Interviewer: A lone lysine sits among acidic and hydrophobic residues at this site on acylphosphatase from unclassified Reichenbachiella. Our binder is an antibody Fv, with heavy (HC) and light (LC) chains each numbered sequentially.

Target: MSSMEIGKSIIVKGKVQGVFFRASTYEVAERLGLTGWVMNRPDGSVEIEAHGDVADLAELVVWCGTGSEFSHVEEVVASDLLYEPSYDTFEIRY

Starting binder: VH: QVQLVQSGAEVKKPGASVKVSCRASGYTVTDSVISWVRQAPGQGLEWMGWIFAKKRVKDYSQKLQGRVTMTTDTSTNTVYMELRTLQSDDTAVYYCARDRYSDYFGYYFSSFDVWGQGTTVTVSS VL: DVVMTQSPLSLPVTLGQPASISCRSSQSYQDSRGKTDLNWFQQGPGQSPRRLIYKISERSSGVPDRFSGSGSGTDFTLKISRVEAEDVGVYYCMQNPGFLRTFGGGTKVEIK

Backbone model:
Amino acid sequence: MSSMEIGKSIIVKGKVQGVFFRASTYEVAERLGLTGWVMNRPDGSVEIEAHGDVADLAELVVWCGTGSEFSHVEEVVASDLLYEPSYDTFEIRY
Amino acid sequence: QVQLVQSGAEVKKPGASVKVSCRASGYTVTDSVISWVRQAPGQGLEWMGWIFAKKRVKDYSQKLQGRVTMTTDTSTNTVYMELRTLQSDDTAVYYCARDRYSDYFGYYFSSFDVWGQGTTVTVSS
Amino acid sequence: DVVMTQSPLSLPVTLGQPASISCRSSQSYQDSRGKTDLNWFQQGPGQSPRRLIYKISERSSGVPDRFSGSGSGTDFTLKISRVEAEDVGVYYCMQNPGFLRTFGGGTKVEIK
Repeated sequence: MSSMEIGKSIIVKGKVQGVFFRASTYEVAERLGLTGWVMNRPDGSVEIEAHGDVADLAELVVWCGTGSEFSHVEEVVASDLLYEPSYDTFEIRY
Repeated sequence: QVQLVQSGAEVKKPGASVKVSCRASGYTVTDSVISWVRQAPGQGLEWMGWIFAKKRVKDYSQKLQGRVTMTTDTSTNTVYMELRTLQSDDTAVYYCARDRYSDYFGYYFSSFDVWGQGTTVTVSS
Repeated sequence: DVVMTQSPLSLPVTLGQPASISCRSSQSYQDSRGKTDLNWFQQGPGQSPRRLIYKISERSSGVPDRFSGSGSGTDFTLKISRVEAEDVGVYYCMQNPGFLRTFGGGTKVEIK
């Protein structure tokens, strides 16, 4: 089956810090074989940069709308990355 | 019968913003993805982004990130596209269209099966 | 990025004669069922686009059977068996309707 790889920048707003959102994102990204990172932003949002198969990345973006068990997601905004990322793994940034 | 009806033509000055509405009838707008596509005079179709309000997810084209916001008013079954900091090269006809992802998302009508009638936005000094 | 290349850019046609439009993609994509969602749109003068063909060869509701689509991999074709006056306009292909919504540059069909 043919696939395409893309990169996305994703911003998640809502009650998304302190609720294991980053850890849940990591678990989903690893299951999907995506590379990149997830981190908390000072404004209370969560920022993700992810790269991989277009279908798997779409699944990650849609999952962000649900989020972790105790999160309350209000908005997910994705956009294409400006450059090709070169990550080997997916990591949580603190 | 499914229809998308857009707001009327707009004339704006550089630096202003425009907000175009797209009202769905014949189905609930949050049950689909709505894409926005624009077409500058004499040019082809350029995808701007999409909104899937049911999942609270939006995706904007790289070119427009930072200047575009898409929102939904469920009480009027309407999606809005706002483009800020307008310049003359934003002069175009703006279309909304019903869209789907791949089979992977489970929301399948077919890509761009219903189009709005278009909204002409003219940006001139 | 995926690039959709159409040819010809301009296609003058004679009423009642066949016409053929080509679309090439720089990459191909198949969904989980092994299907490629290659679409064709027609935009008449002063009108919004309308979808003619989806999934390479499926006609949208209300589209006459003189329109047919074919192709595989990266090469796709739209054919009009007998051109009518209402068929003038610009035709666009588009593949990968998920995150990658890239249109071809268009093919203008005119009556000569």

How do they meet?

Designer: HC Arg56, Lys58 and Tyr60 pair backbone to backbone with the target's strand at Val76 and Ala78. HC Asp59 forms a salt bridge with that lysine, Lys8, and LC Phe99 lies between strand and helix. Every structure and outcome here is a computed prediction, with nothing measured in a lab.

Interviewer: Do HC F105L and LC G34P together weaken or strengthen binding?

Designer: Neither; predicted binding is steady. HC Leu105 gives up phenylalanine's contact with target Val62, while LC Pro34 just grazes target Ala55. The lost contact seems dispensable.

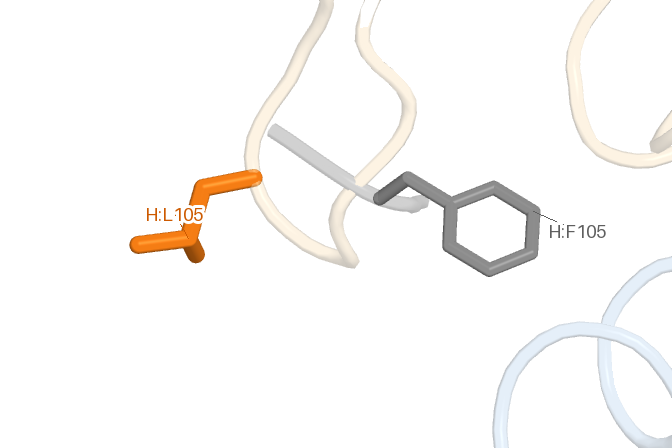
HC F105L, old binder overlaid on the new pose, with the old side chain gray, the new orange, and no target residue (blue elsewhere) near enough to draw. Throughout, dashed lines are the polar contacts of just the one model drawn; the text follows the consensus of the predictions, so the two can differ.

Interviewer: Is the HC R56I candidate a stronger or weaker binder than its parent sequence?

Designer: Neither; it is predicted to bind equivalently. Arginine's hydrogen bond to the target's Val73 backbone goes, as does LC Leu100's contact with target Met4. Isoleucine rests against target Gly65, Val73 and Glu74 and keeps the backbone pairing with Val76, which probably matters more than charge.

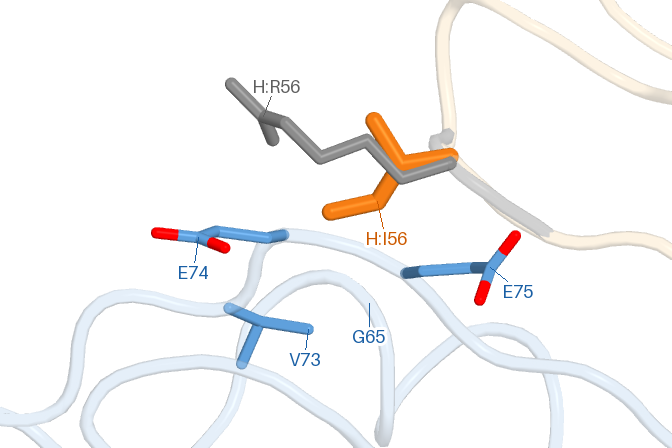
HC R56I beside target Gly65, Val73, Glu74 and Glu75.

Interviewer: Does combining HC V57Q, LC S32D and LC F99L enhance affinity?

Designer: No, predicted affinity is greatly diminished. In the parent sequence, HC Val57 touches target Val76, LC Ser32 brushes Met1, and LC Phe99 fills a largely hydrophobic patch. The candidate has no reliable placement, so no single mutation can be blamed.

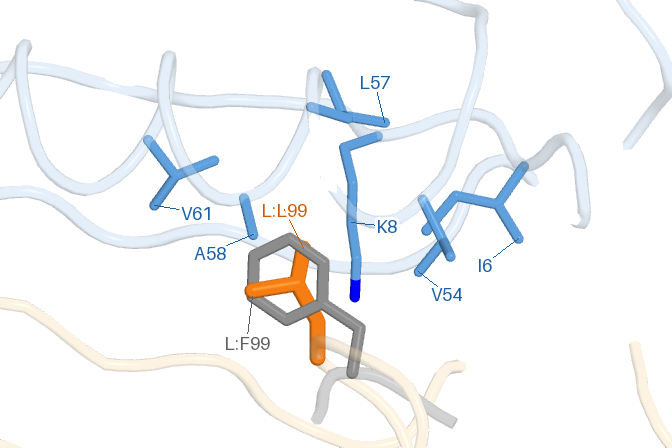
LC F99L, overlaid on the earlier pose, with target Ile6, Lys8, Val54, Leu57, Ala58 and Val61.

Interviewer: Say whether HC K58Q with LC D31V raises binding.

Designer: It doesn't; it lowers predicted binding. HC Gln58 keeps the backbone pairing but loses lysine's packing and salt bridge with target Glu75. LC Val31 drops a faint contact with target Met1, and contacts with Leu82 and Val61 disappear elsewhere. The salt bridge is a plausible cause, though not isolated.

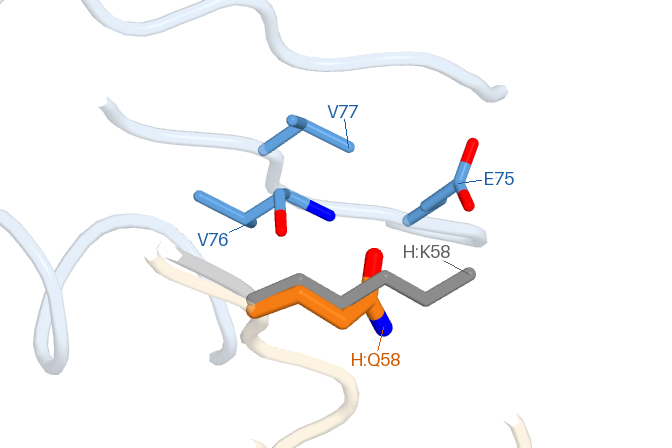
HC K58Q beside target Glu75, Val76 and Val77.

Interviewer: True or false: HC Y104L with LC L100E would favor binding.

Designer: False; the pair is predicted to disfavor it. HC Tyr104 lies against target Ala55 and Glu59, whereas leucine only skims the helix. LC Glu100 trades leucine's contact with target Met4 for a position near Asp80, where like charges may repel.

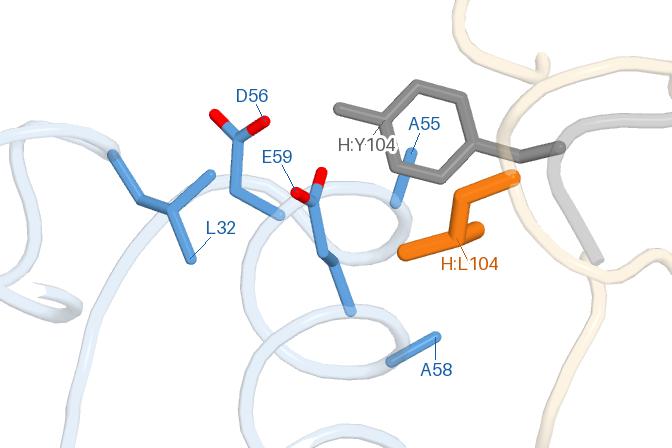
HC Y104L with target Leu32, Ala55, Asp56, Ala58 and Glu59.

Interviewer: Imagine changing only HC R56M and HC F105V. How would affinity compare?

Designer: Predicted affinity is roughly unchanged. HC Met56 loses the hydrogen bond to target Val73 but packs against it and Glu74, preserving the backbone pairing. HC Val105 leaves target Val62, and HC Lys58 packs less against Glu75. Both mutated positions again look tolerant.

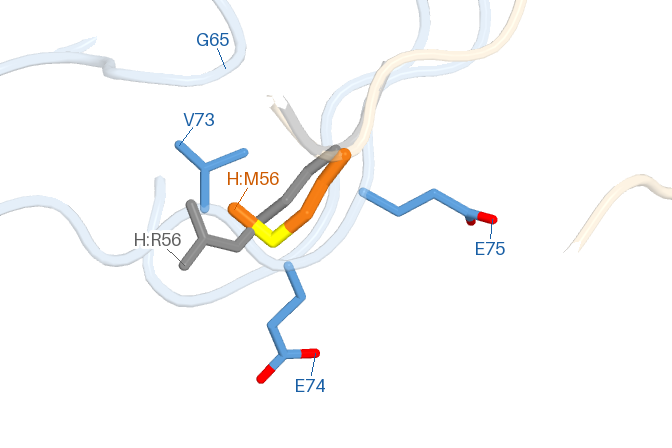
HC R56M beside target Gly65, Val73, Glu74 and Glu75.

Interviewer: Does LC F99L alone weaken or strengthen binding?

Designer: It greatly strengthens predicted binding, and this becomes the parent sequence. Leucine releases target Val54 and Val61, keeps Ile6, Lys8, Leu57 and Ala58, and adds a hydrogen bond from its backbone to Lys8. HC Tyr101 now reaches target Ala58 and Val62, and LC Pro97 meets Val54. The smaller hydrophobe may let the loops settle better. The earlier triple's collapse therefore seems to involve HC V57Q, LC S32D or both.

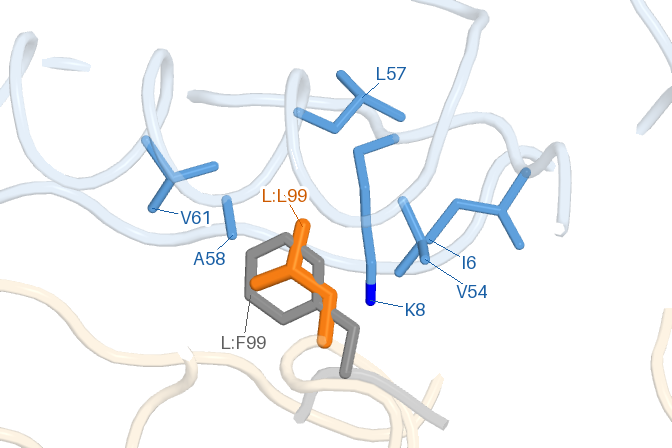
LC F99L among target Ile6, Lys8, Val54, Leu57, Ala58 and Val61.

Interviewer: Do HC K58Y, HC Y101M and LC L99D make a stronger or weaker binder?

Designer: A far weaker one in the prediction, with no dependable docking position. They remove the lysine paired with target Glu75, the tyrosine hydrogen-bonded to Ala58's backbone, and the leucine against Ile6 and Leu57. Burying aspartate there could be costly, but the effects are inseparable.

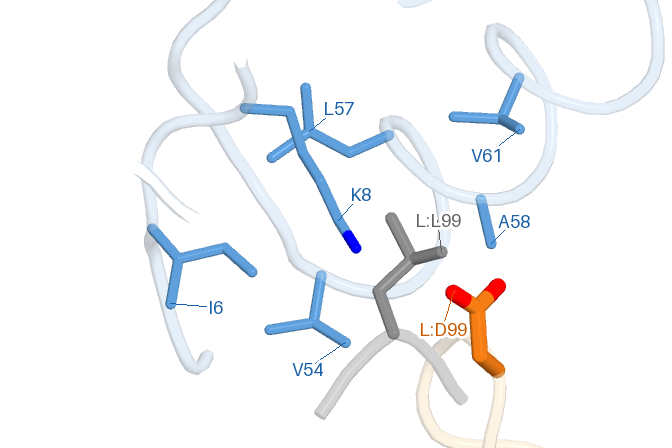
LC L99D with target Ile6, Lys8, Val54, Leu57, Ala58 and Val61.

Interviewer: Does HC R56N with LC L99G enhance affinity?

Designer: No, modelled affinity is diminished. HC Asn56 keeps the strand pairing, with its other hydrogen bond moving from target Val73 to Glu74. LC Gly99 gives up leucine's contacts and scarcely reaches target Val54. HC Tyr101 leaves the helix, although HC Lys55 gains target Gly65 and Thr66. Given the tolerance at HC 56, I suspect the missing leucine.

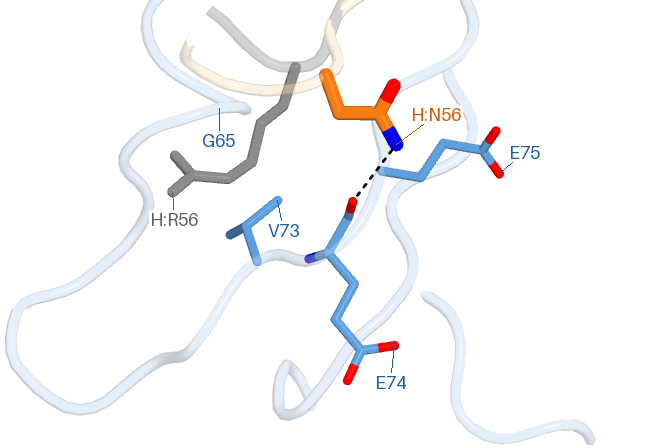
HC R56N beside target Gly65, Val73, Glu74 and Glu75.

Interviewer: Say whether HC F52L with LC R101P raises binding.

Designer: It does in the prediction, and both carry forward. HC Leu52 meets target Val62, where phenylalanine has no lasting contact; LC 101 stays off the target either way. HC Lys55 hydrogen-bonds to target Thr66 and LC Tyr29 reaches Ser3, while HC Tyr101 lets go and HC Asp59 nears Asp80. Leucine may fit the helix better and proline may stiffen its loop, but neither is tested alone.

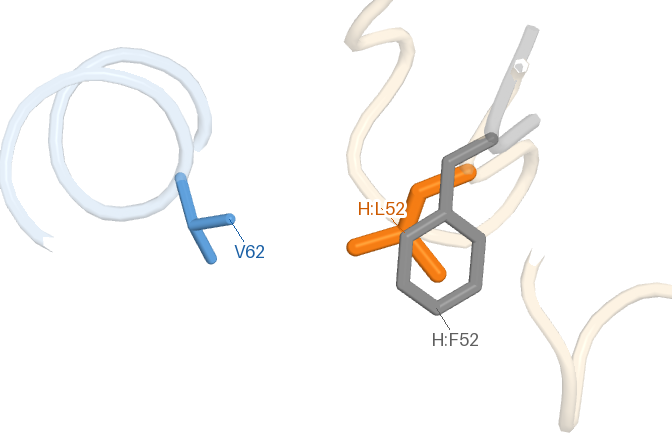
HC F52L beside target Val62.

Interviewer: True or false: HC A53P with HC F105G would favor binding.

Designer: False; predicted binding is about the same, so neither is kept here. Neither position holds the target before or after, which may explain why.

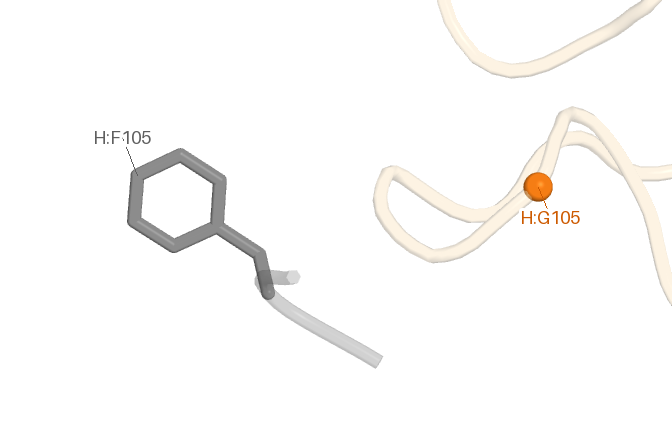
HC F105G, old binder overlaid on the new pose, with no target residue near enough to draw.

Interviewer: Imagine a candidate differing only by HC L52N and LC Y29L. How would affinity compare?

Designer: Predicted affinity is much lower. Polar HC Asn52 loses target Val62, and LC Leu29 only brushes Met4, where tyrosine covers Ser3, Met4 and Val54. The binder shifts, gaining contacts with target Asp53 and Ala55 but losing others with Val61, Thr66 and Leu82. Either original side chain, or both, may anchor the pose.

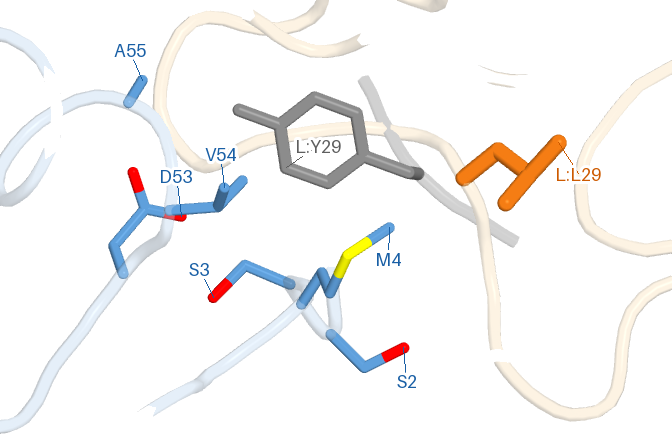
LC Y29L with target Ser2, Ser3, Met4, Asp53, Val54 and Ala55.

Interviewer: Does HC F105G alone weaken or strengthen binding?

Designer: Neither; computed binding holds steady. With no persistent target contact in this parent sequence, the ring appears expendable.

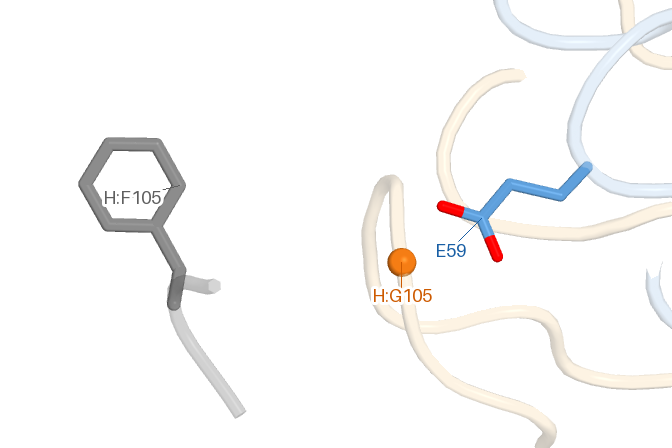
HC F105G, old binder overlaid on the new pose, near target Glu59.

Interviewer: Is the HC Y104S candidate stronger or weaker?

Designer: Neither; predicted binding is equivalent. HC Tyr104 touches the helix in the starting design, but here neither it nor serine engages the target. A position's value can evidently depend on the surrounding sequence.

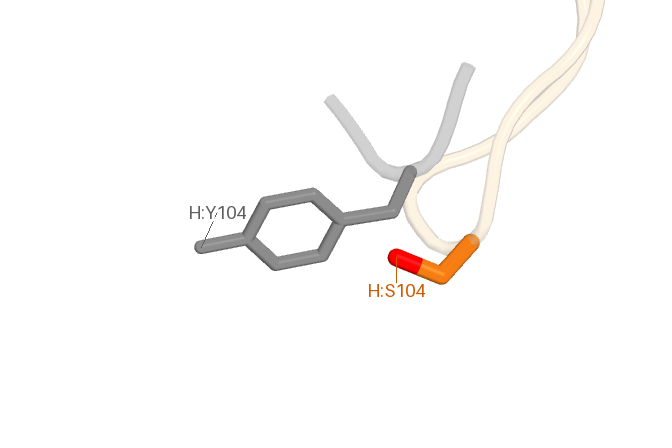
HC Y104S, with no target residue near enough to draw.

Interviewer: Does LC G98A enhance affinity?

Designer: No, predicted affinity is diminished. Glycine lightly touches target Val54, Ala55 and Ala58, while alanine presses on the first two. More packing need not help: the methyl may crowd the helix, or the loop may need glycine's backbone freedom.

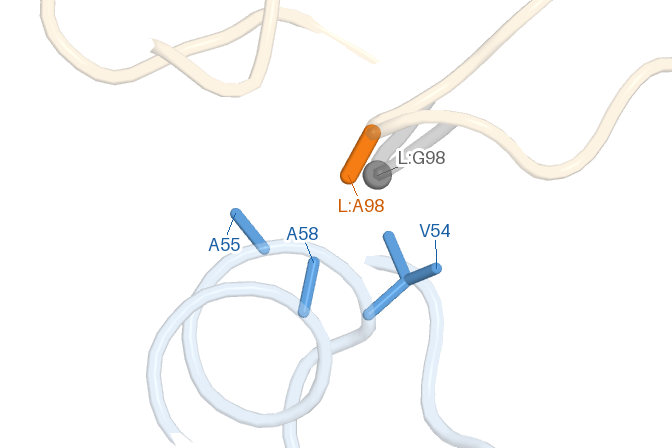
LC G98A against target Val54, Ala55 and Ala58.

Interviewer: Say whether HC A53P, HC R100K and LC K35D together raise binding.

Designer: They do in the prediction, and all are kept. None contacts the target steadily before or after, and the only gain is LC Gln27 against target Met4, so contacts explain little. Reduced positive charge might suit this acidic site, but that is conjecture.

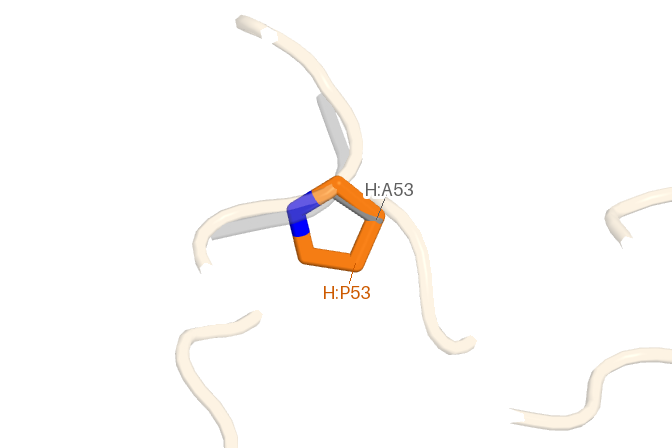
HC A53P, with no target residue near enough to draw.

Interviewer: Which design comes out best overall?

Designer: That last candidate, predicted to bind far better than the start. It carries HC F52L, A53P and R100K, plus LC K35D, F99L and R101P.

Final binder: VH: QVQLVQSGAEVKKPGASVKVSCRASGYTVTDSVISWVRQAPGQGLEWMGWILPKKRVKDYSQKLQGRVTMTTDTSTNTVYMELRTLQSDDTAVYYCARDKYSDYFGYYFSSFDVWGQGTTVTVSS VL: DVVMTQSPLSLPVTLGQPASISCRSSQSYQDSRGDTDLNWFQQGPGQSPRRLIYKISERSSGVPDRFSGSGSGTDFTLKISRVEAEDVGVYYCMQNPGLLPTFGGGTKVEIK

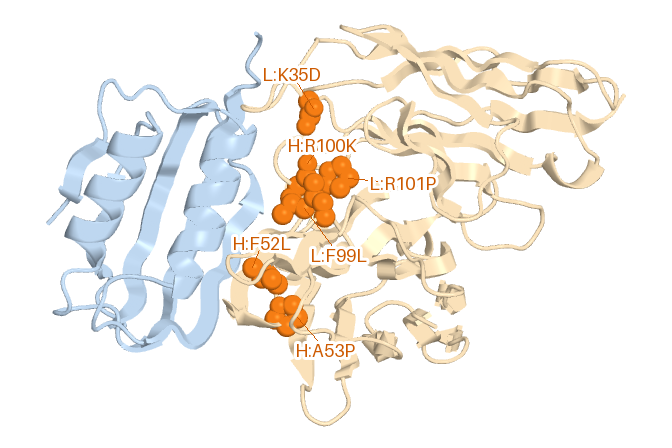
The final complex, target pale blue and binder pale orange, with mutated side chains as orange spheres.

Interviewer: What does this target want from a binder?

Designer: The predictions favor keeping the backbone pairing of HC 56, 58 and 60 with target Val76 and Ala78, flanked by salt bridges from HC Lys58 to Glu75 and HC Asp59 to Lys8. Along the helix, they favor compact hydrophobes, HC Leu52 at Val62 and HC Val57 at Val61, with HC Lys55 hydrogen-bonding to Thr66. LC Tyr29 covers the target's N-terminal residues and Val54 and hydrogen-bonds to Asp53.

They also favor glycine at LC 98 and leucine at LC 99. That leucine gives the clearest single gain, although it is not among the final model's steady contacts. HC 56 accepts isoleucine or methionine, and HC 104 and 105 tolerate small side chains in the later designs.

Avoid alanine at LC 98. On evidence from combined mutations only, also avoid glycine or aspartate at LC 99, polar residues at HC 52 or 57, replacing HC Lys58 or LC Tyr29, and adding an acid near target Asp80.